# A minibinder at the helical surface of a DUF2267 protein

Our target was a bacterial DUF2267 domain-containing protein: MSAQGLEGLERTVQLTHIWINDLDRRLKWNDKPRSYRLLKAVLHALRDSLKINEAADLGAQLPGLLRGAYYEQWRPAATPVKERSIEQFLNRVNESFKRDPLANPPMAVMAVFQLLSKKISEGEIEDVRRCLPAQIRNAWPENATTPSNIRH

Our starting point was a minibinder of 70 residues: SAARRRRAVRRALARLRRALAGEGGEPALFAALLDVLYNNDKKSPQDSLDWMKENDPEVYEAVMEYIRSQ

Computed backbone of the complex, before any changes:
């Protein structure tokens, strides 16, 4: 029946597909399911490393379906996790890849960070980066074409 | 492998059924839906939805009913 309901679902699914296609191209994996799995794993690791309010702000920038996956099994009372080292961050991502390990986990994570920098607001990216340990923040490239003091 | 993806899709559909019954709320529902869409390896969102309609029409209709009610 409702063409508007189907169009709404199709739009949010299409937006999520655009993100996954972009990530898959950055990774050069030609494997959309694997790229989606990486995106979800990195988003969960970010969510768990951020203060509750910042995790919620990041979630608000995601397409609706992806935002649902971002919030799956989230325990806000346990956020942020105590161990926020780059090693523990990568370990959390690698949990999703035990049977088909990532060849280069830091580079995979960096590809997701580049995607996020392209898709969400510059102010939100800076807020997230500021909440992360320096080792993780240093792996998250700044947008070289956008001056840090310009409002958008 | 194909067998692994089929198992992943079956598990995602089971989770989707549980989420539609109220377990885990909207986050669980949307996460399970995405897992179905991306583990069945279709080229487009409409192809993935069509696959779900063909292979589990009861779950498909429940998802569409949920979306319409929002």
């Amino acid at each position: 029946m409702s063409a508007q309901g189907l169009e709404g679902l199709e739009r949010t699914v299409q937006l999520t597909h655009i993100w996954i296609n972009d990530l898959d191209r950055r990774l050069k994996w030609n494997d959309k399911p694997r790229s989606y799995r990486l995106l979800k794993a990195v988003l969960h690791a970010l969510r768990d490393s951020l203060k509750i309010n910042e995790a919620a702000d990041l979630g608000a920038q995601l397409p609706g379906l992806l935002r649902g996956a971002y919030y799956e099994q989230w325990r806000p009372a346990a956020t942020p996790v105590k161990e926020r080292s780059i090693e523990q961050f990568l370990n959390r991502v690698n949990e999703s890849f035990k049977r088909d390990p990532l060849a280069n986990p830091p580079m995979a994570v960096m590809a997701v960070f580049q995607l996020l920098s392209k898709k969400i607001s510059e102010g939100e990216i800076e807020d997230v980066r500021r909440c992360l340990p320096a080792q993780i923040r240093n792996a998250w490239p700044e947008n070289a074409t956008t001056p840090s003091n310009i409002r958008h | 492998s194909a067998a692994r993806r089929r198992r992943a899709v079956r598990r995602a559909l089971a989770r989707l059924r549980r989420a539609l019954a109220g377990e885990g709320g909207e986050p669980a529902l949307f996460a399970a839906l995405l897992d179905v869409l991306y583990n069945n390896d279709k080229k487009s969102p409409q192809d993935s939805l069509d696959w779900m309609k063909e292979n589990d029409p009861e779950v498909y209709e429940a998802v569409m009913e949920y979306i319409r009610s929002q």

The site lay mostly on the target's helices. It offered nonpolar side chains such as L6, L9, V13 and L65, the rings of H17 and Y36, and charged residues including E10, K40 and E72. The binder laid helix 2 across this surface, with further contacts from helices 1, 3 and 4.

Nothing here was measured: the structures were predicted, and every outcome was inferred from them. Each design was compared with the best one up to that point, which I will call the template.

## Helix 2 and the turn into helix 3

We began in binder helix 2 with D35→E, which was predicted to diminish binding. The aspartate had made a hydrogen bond to target Y36 and a salt bridge to target K40. Glutamate kept the charge and added a methylene, yet this design could not be placed on the target with confidence. Perhaps the longer side chain put its carboxylate out of register with those partners.

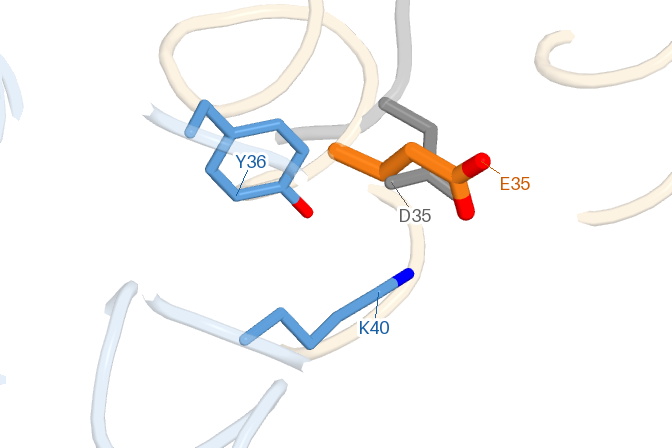
D35→E is overlaid on the template's pose, with the old side chain gray, the new one orange, and target Y36 and K40 blue. The close-ups each come from a single predicted structure, whose polar contacts are dashed; a bond that most other predictions lack is treated as absent in the text.

P45→L, at the start of binder helix 3, was predicted to boost binding greatly. Proline had rested against target V13 and H17. Leucine lay instead against target L6, L9 and E10, and its backbone formed a hydrogen bond to E10. Elsewhere, binder D35 drew close to target Y36, and binder Y38 to target T16 and K32. Leucine offered both a longer nonpolar side chain and the backbone NH that proline lacks, and either could have helped. This design became the template.

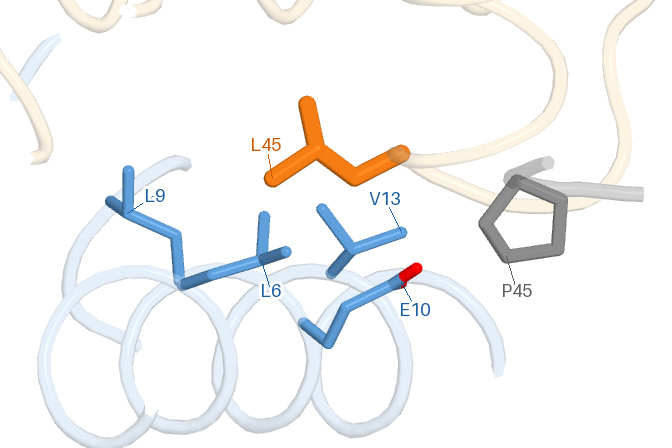
P45→L appears with target L6, L9, E10 and V13, the earlier binder overlaid on the new pose.

Next door in the binder's loop, S44→K ranked far lower. Serine had only grazed target E10, V13 and H17, but with lysine no reliable arrangement of the complex emerged. You might have expected a positive charge to suit the nearby glutamate. My inference was that small size mattered more, or that serine capped the start of helix 3, as serines often do.

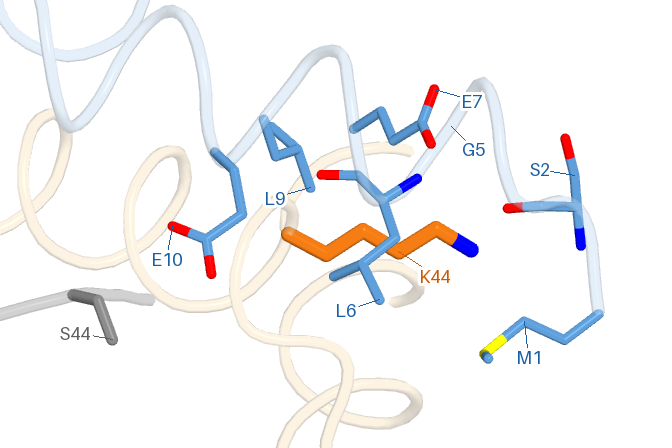
S44→K is overlaid on the template's pose near target residues including L6, E7, L9 and E10.

In the same loop, K42→Y was predicted to destabilize the complex. Lysine and tyrosine alike just brushed target H17, so the local contact explained little. Farther off, binder L33 gained contact with target L9, while the backbones of binder L45 and Q46 lost their hydrogen bonds to target E10. The cost may have come from disturbing the start of helix 3.

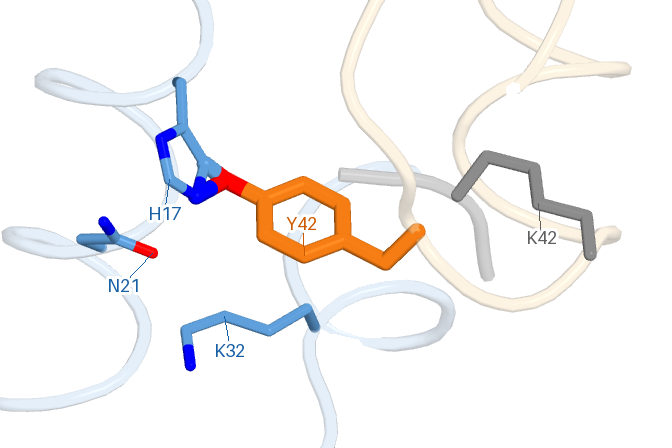
K42→Y is shown with target H17, N21 and K32.

## The nonpolar side chains of helices 2 and 3

The design carrying L34→I in binder helix 2 ranked lower than the template. Leucine had nestled among target T16, Y36, L65 and L66. Isoleucine kept all of these except T16, and the backbone bond from binder Q46 to target E10 also disappeared. These side chains are isomers, which pointed to shape: branching nearer the backbone probably filled this patch less well.

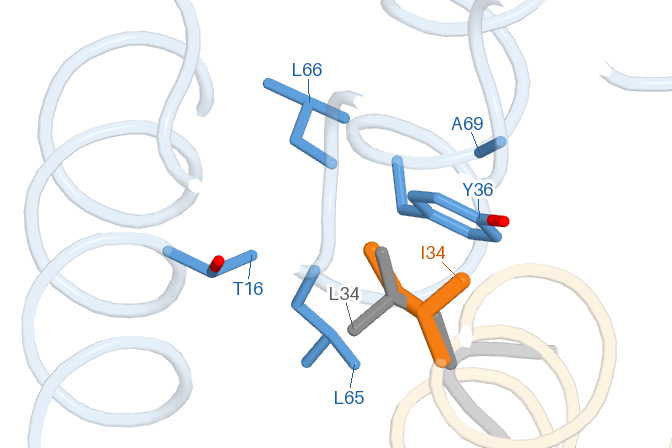
L34→I is shown among target T16, Y36, L65, L66 and A69.

Back in helix 3, L45→V was predicted to diminish binding sharply. Valine still met target L6, L9 and E10, kept the backbone hydrogen bond, and even added target V13. Binder D35 lost its snug contact with target Y36, but the contacts hardly accounted for so large a fall. The result suggested that a free backbone NH was not enough at position 45, and that leucine's reach or its greater comfort in a helix also counted.

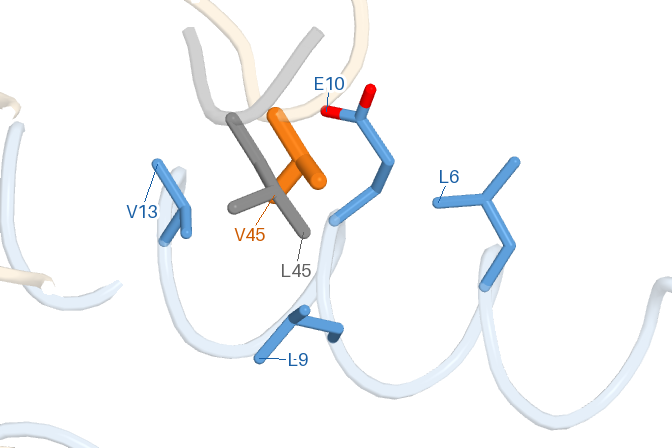
L45→V appears beside target L6, L9, E10 and V13.

F30→V, in binder helix 2, was predicted to be severely damaging. In the template, the phenylalanine ring had spanned target L9 and L65, nonpolar residues far apart in sequence. With valine, the binder's position became uncertain. A short, branched side chain presumably could not cover the same stretch of surface.

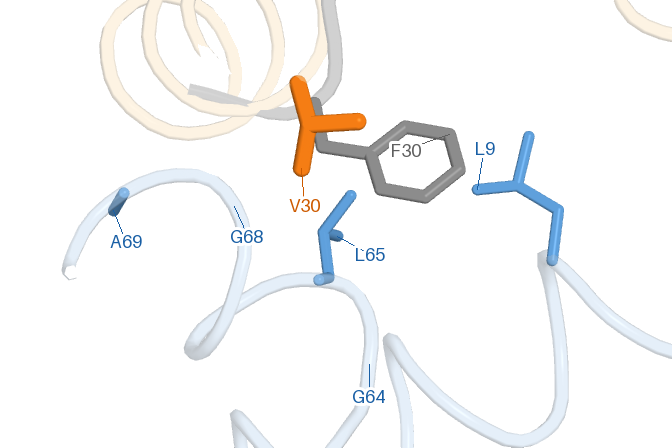
F30→V is shown with target L9, G64, L65, G68 and A69.

## The loop and the flanking helices

The loop replacement K43→S was predicted to be tolerated, ranking about level with the template. Both residues bonded to target H17 through the binder's backbone, which may be why shortening the side chain made so little difference. Binder D35 again lost its close fit against target Y36, so that loss alone seemed a poor explanation for the earlier declines. The template kept K43.

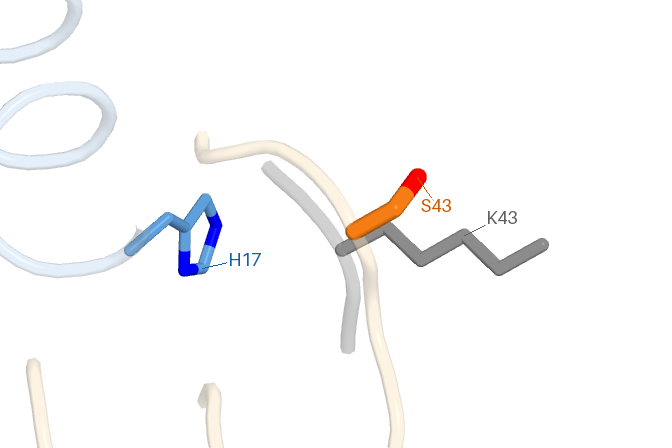
K43→S is shown next to target H17.

In binder helix 1, R4→D left the ranking essentially unchanged. Arginine had sat near target R37, another positive charge, while aspartate made no lasting contact. Removing that possible repulsion brought no net gain, and the replacement was not carried forward. The salt bridge from binder R15 to target E72 also vanished in this design, without an evident penalty.

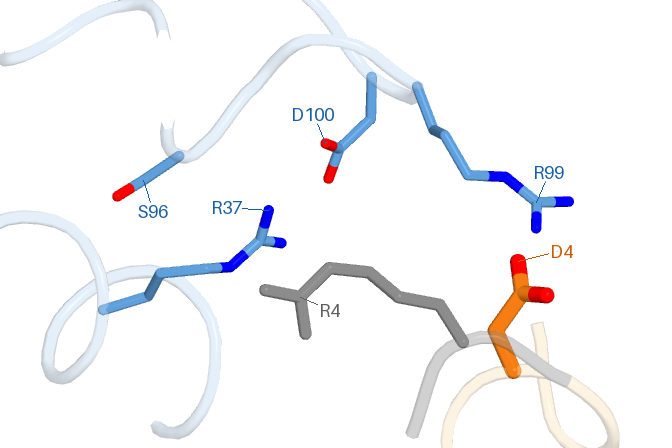
R4→D appears with target R37, S96, R99 and D100.

Over in binder helix 4, I67→S was predicted to destabilize the complex greatly. Isoleucine had covered target G5, L6 and L9, which the small, polar serine scarcely reached. The backbone bond from binder K43 to target H17 went too. New contacts from binder F30 to target G64 and from binder L45 to target V13 did not make up the difference. This end of the target seemed to need a substantial nonpolar cover.

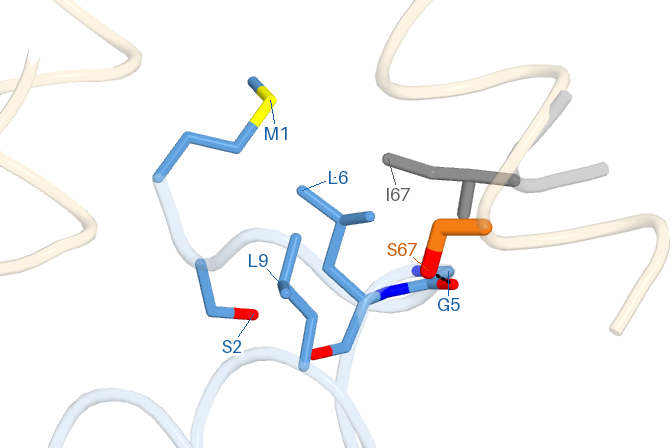
I67→S is shown with target M1, S2, G5, L6 and L9.

With Q46→A in binder helix 3, the design ranked lower. The glutamine's backbone had hydrogen-bonded to target E10, whereas alanine only skimmed that residue. Alanine has the same backbone atoms, so the effect was presumably indirect, with the glutamine side chain helping to hold this turn of helix in position.

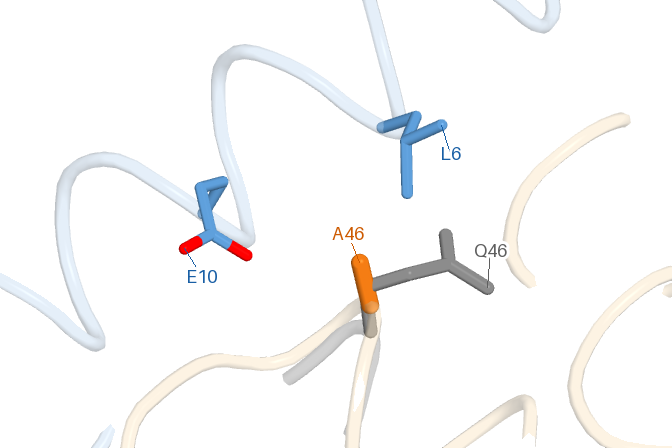
Q46→A appears beside target L6 and E10.

R15→Y, in binder helix 1, was predicted to diminish binding severely. Arginine had formed a salt bridge with target E72, and the tyrosine design yielded no trustworthy placement. It was tempting to blame the missing bridge, but R4→D had lost it too and held its rank. The contacts left this result unexplained, although a bulky ring might have upset the binder's own helix packing.

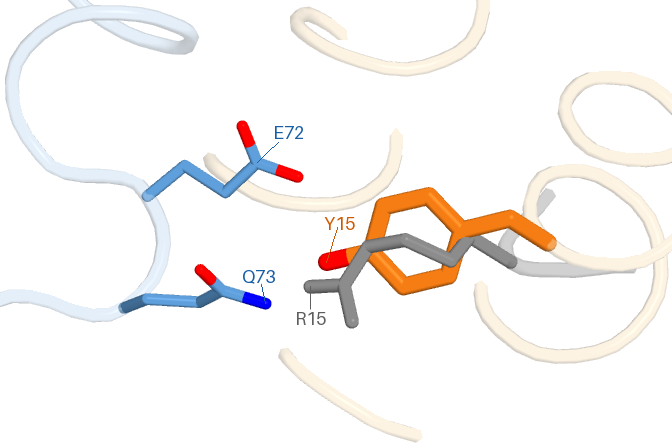
R15→Y is shown with target E72 and Q73.

Returning to the loop, S44→Q ranked far below the template. Where serine had lightly touched target E10, V13 and H17, glutamine left the binding arrangement unresolved. Because glutamine is neutral, positive charge could not be the common cause of this result and the one for lysine. Extra length, or the loss of serine's local structural role, fitted both.

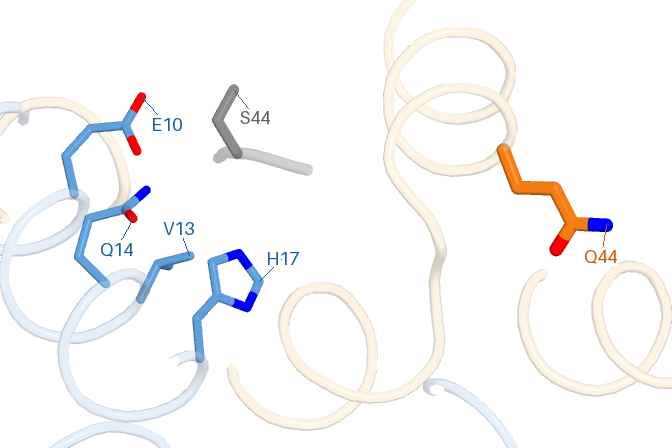
S44→Q is overlaid on the template's pose beside target E10, V13, Q14 and H17.

## Along helix 2, the loop and helix 3

At the end of binder helix 2, N39→F was predicted to stabilize the complex. Asparagine had made no persistent contact with the target, while phenylalanine settled against target Y36. Binder D41 also gained contact with target P33, though binder Y38 let go of target K32. The likely benefit was a new aromatic surface against a tyrosine that helix 2 already engaged. This design became the template, now carrying P45→L/N39→F.

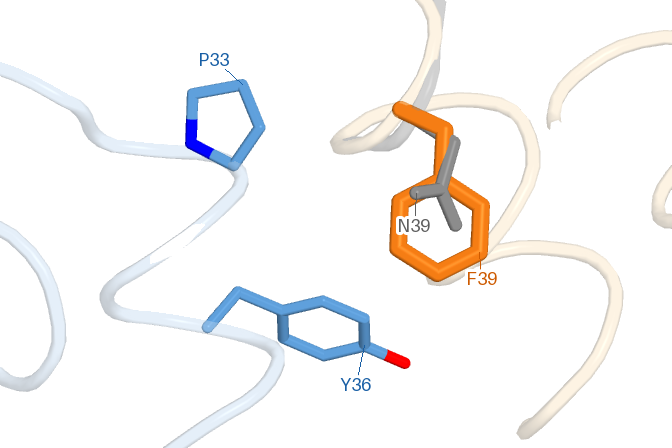
N39→F is shown with target P33 and Y36.

On that template, the loop replacement S44→R was predicted to be highly damaging. Serine had lain at the fringe of target E10, V13, Q14 and H17, and arginine found no consistent partner. Contacts shifted around it: binder L45 lost target L6, binder Y38 traded target T16 for K32, and target P33 passed from binder D41 to F39. As with lysine and glutamine, a long side chain seemed incompatible with this turn.

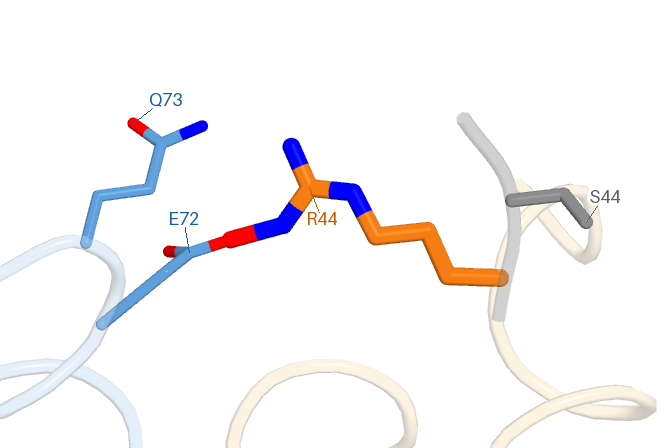
S44→R appears with target E72 and Q73, the earlier binder overlaid on the new pose.

A31→F, in binder helix 2, ranked much lower. Alanine's methyl group had fitted against target A69 and E72, and with phenylalanine the binder had no dependable position. The same ring had helped at position 39, where the old residue was not engaged with the target. Here the surfaces already met, and there was probably no room for it.

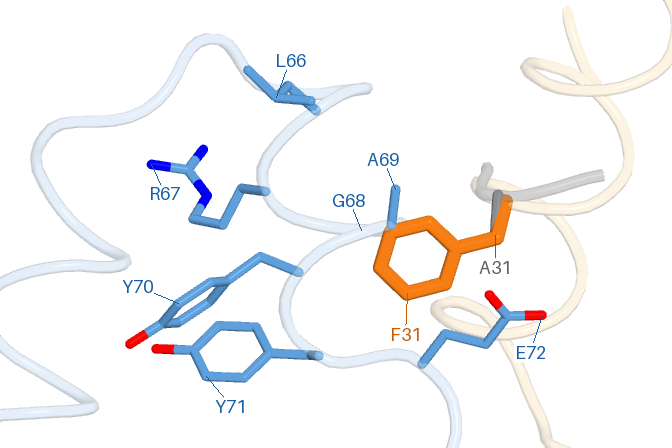
A31→F is overlaid on the template's pose beside target residues L66 through E72.

In binder helix 3, L49→E was predicted to destabilize the complex severely. Leucine made only glancing contact with target L6 in this template, and the glutamate design gave no convincing model of the complex. So faint a contact could not readily explain the fall. Glutamate may have brought a negative charge too near the target's nonpolar patch and E10, or leucine may have supported the binder's own fold.

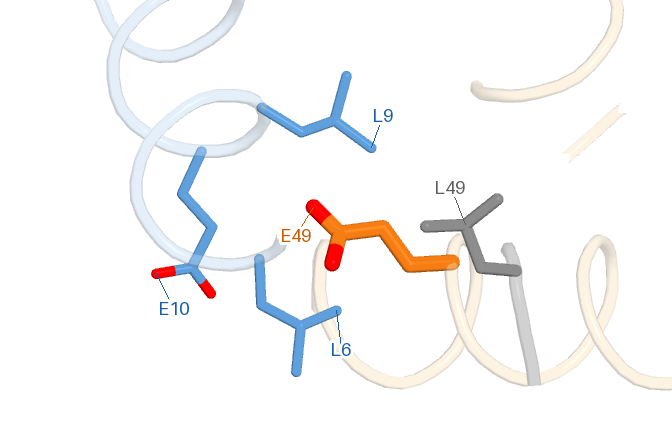
L49→E is shown with target L6, L9 and E10.

K43→T, in the loop, was predicted to diminish binding. The lysine's backbone had bonded to target Q14 and H17, and threonine kept only the bond to H17. Binder Y38 lost its hydrogen bond to the backbone of target H17, binder L45 lost target L6, and binder Q46 lost its bond to target E10, despite added contacts from binder F30, L33 and Y38. Serine had been tolerated here, albeit on an earlier template, so threonine's branching may have strained the loop.

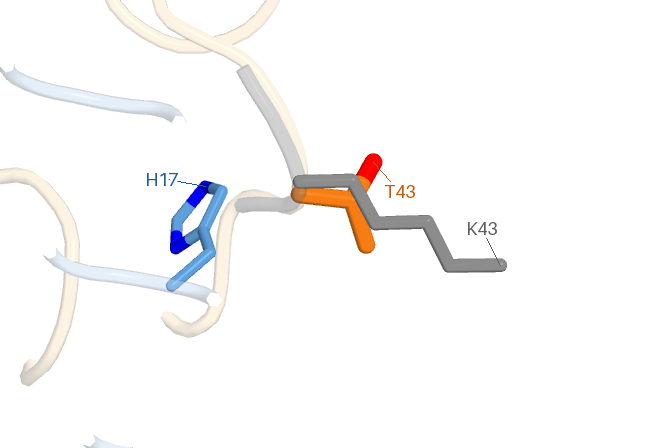
K43→T is shown next to target H17.

## The whole interface

The best design overall carried P45→L/N39→F, had a confidently predicted interface, and ranked far higher than the starting binder.

Its sequence was: SAARRRRAVRRALARLRRALAGEGGEPALFAALLDVLYFNDKKSLQDSLDWMKENDPEVYEAVMEYIRSQ

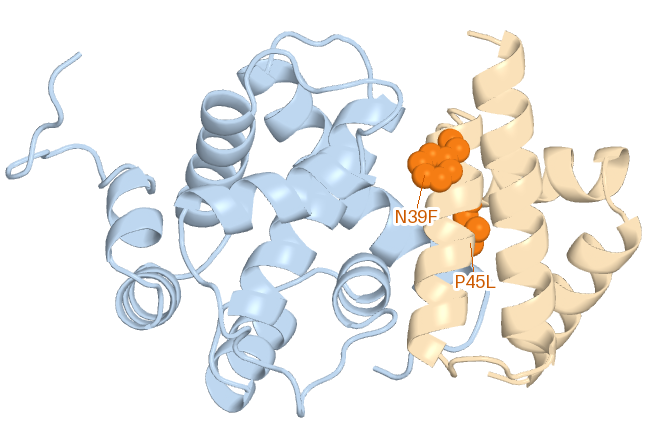
The whole final complex is shown with the target pale blue, the binder pale orange, and the side chains from P45→L/N39→F as orange spheres.

So what did this target want from a binder? The predictions favored a helix 2 with closely fitted side chains: a large ring at F30 against target L65, a small A31 against target A69, and leucine at position 34 among target T16, Y36, L65 and L66. They preferred the shorter acid, D35, beside target Y36 and K40, and an aromatic F39 against Y36. Binder P27, L37 and Y38 also lined the modelled interface, with Y38 hydrogen-bonded to target H17, but their replacement was never tested.

Around target L6 and L9, the predictions favored nonpolar bulk from binder L45 and I67, with leucine retained at position 49. They also favored an undisturbed turn into helix 3, with a small serine at 44, lysine or serine at 43, and glutamine at 46. That stretch presented the binder's backbone to target E10, Q14 and H17.

The changes to avoid, by these predictions, were long side chains at binder position 44, aromatic replacements at 15, 31 or 42, glutamate at 35 or 49, and a small polar residue at 67. The replacements that branched next to the backbone at 30, 34, 43 and 45 all ranked lower as well, so even a chemically similar residue needed a suitable shape and reach.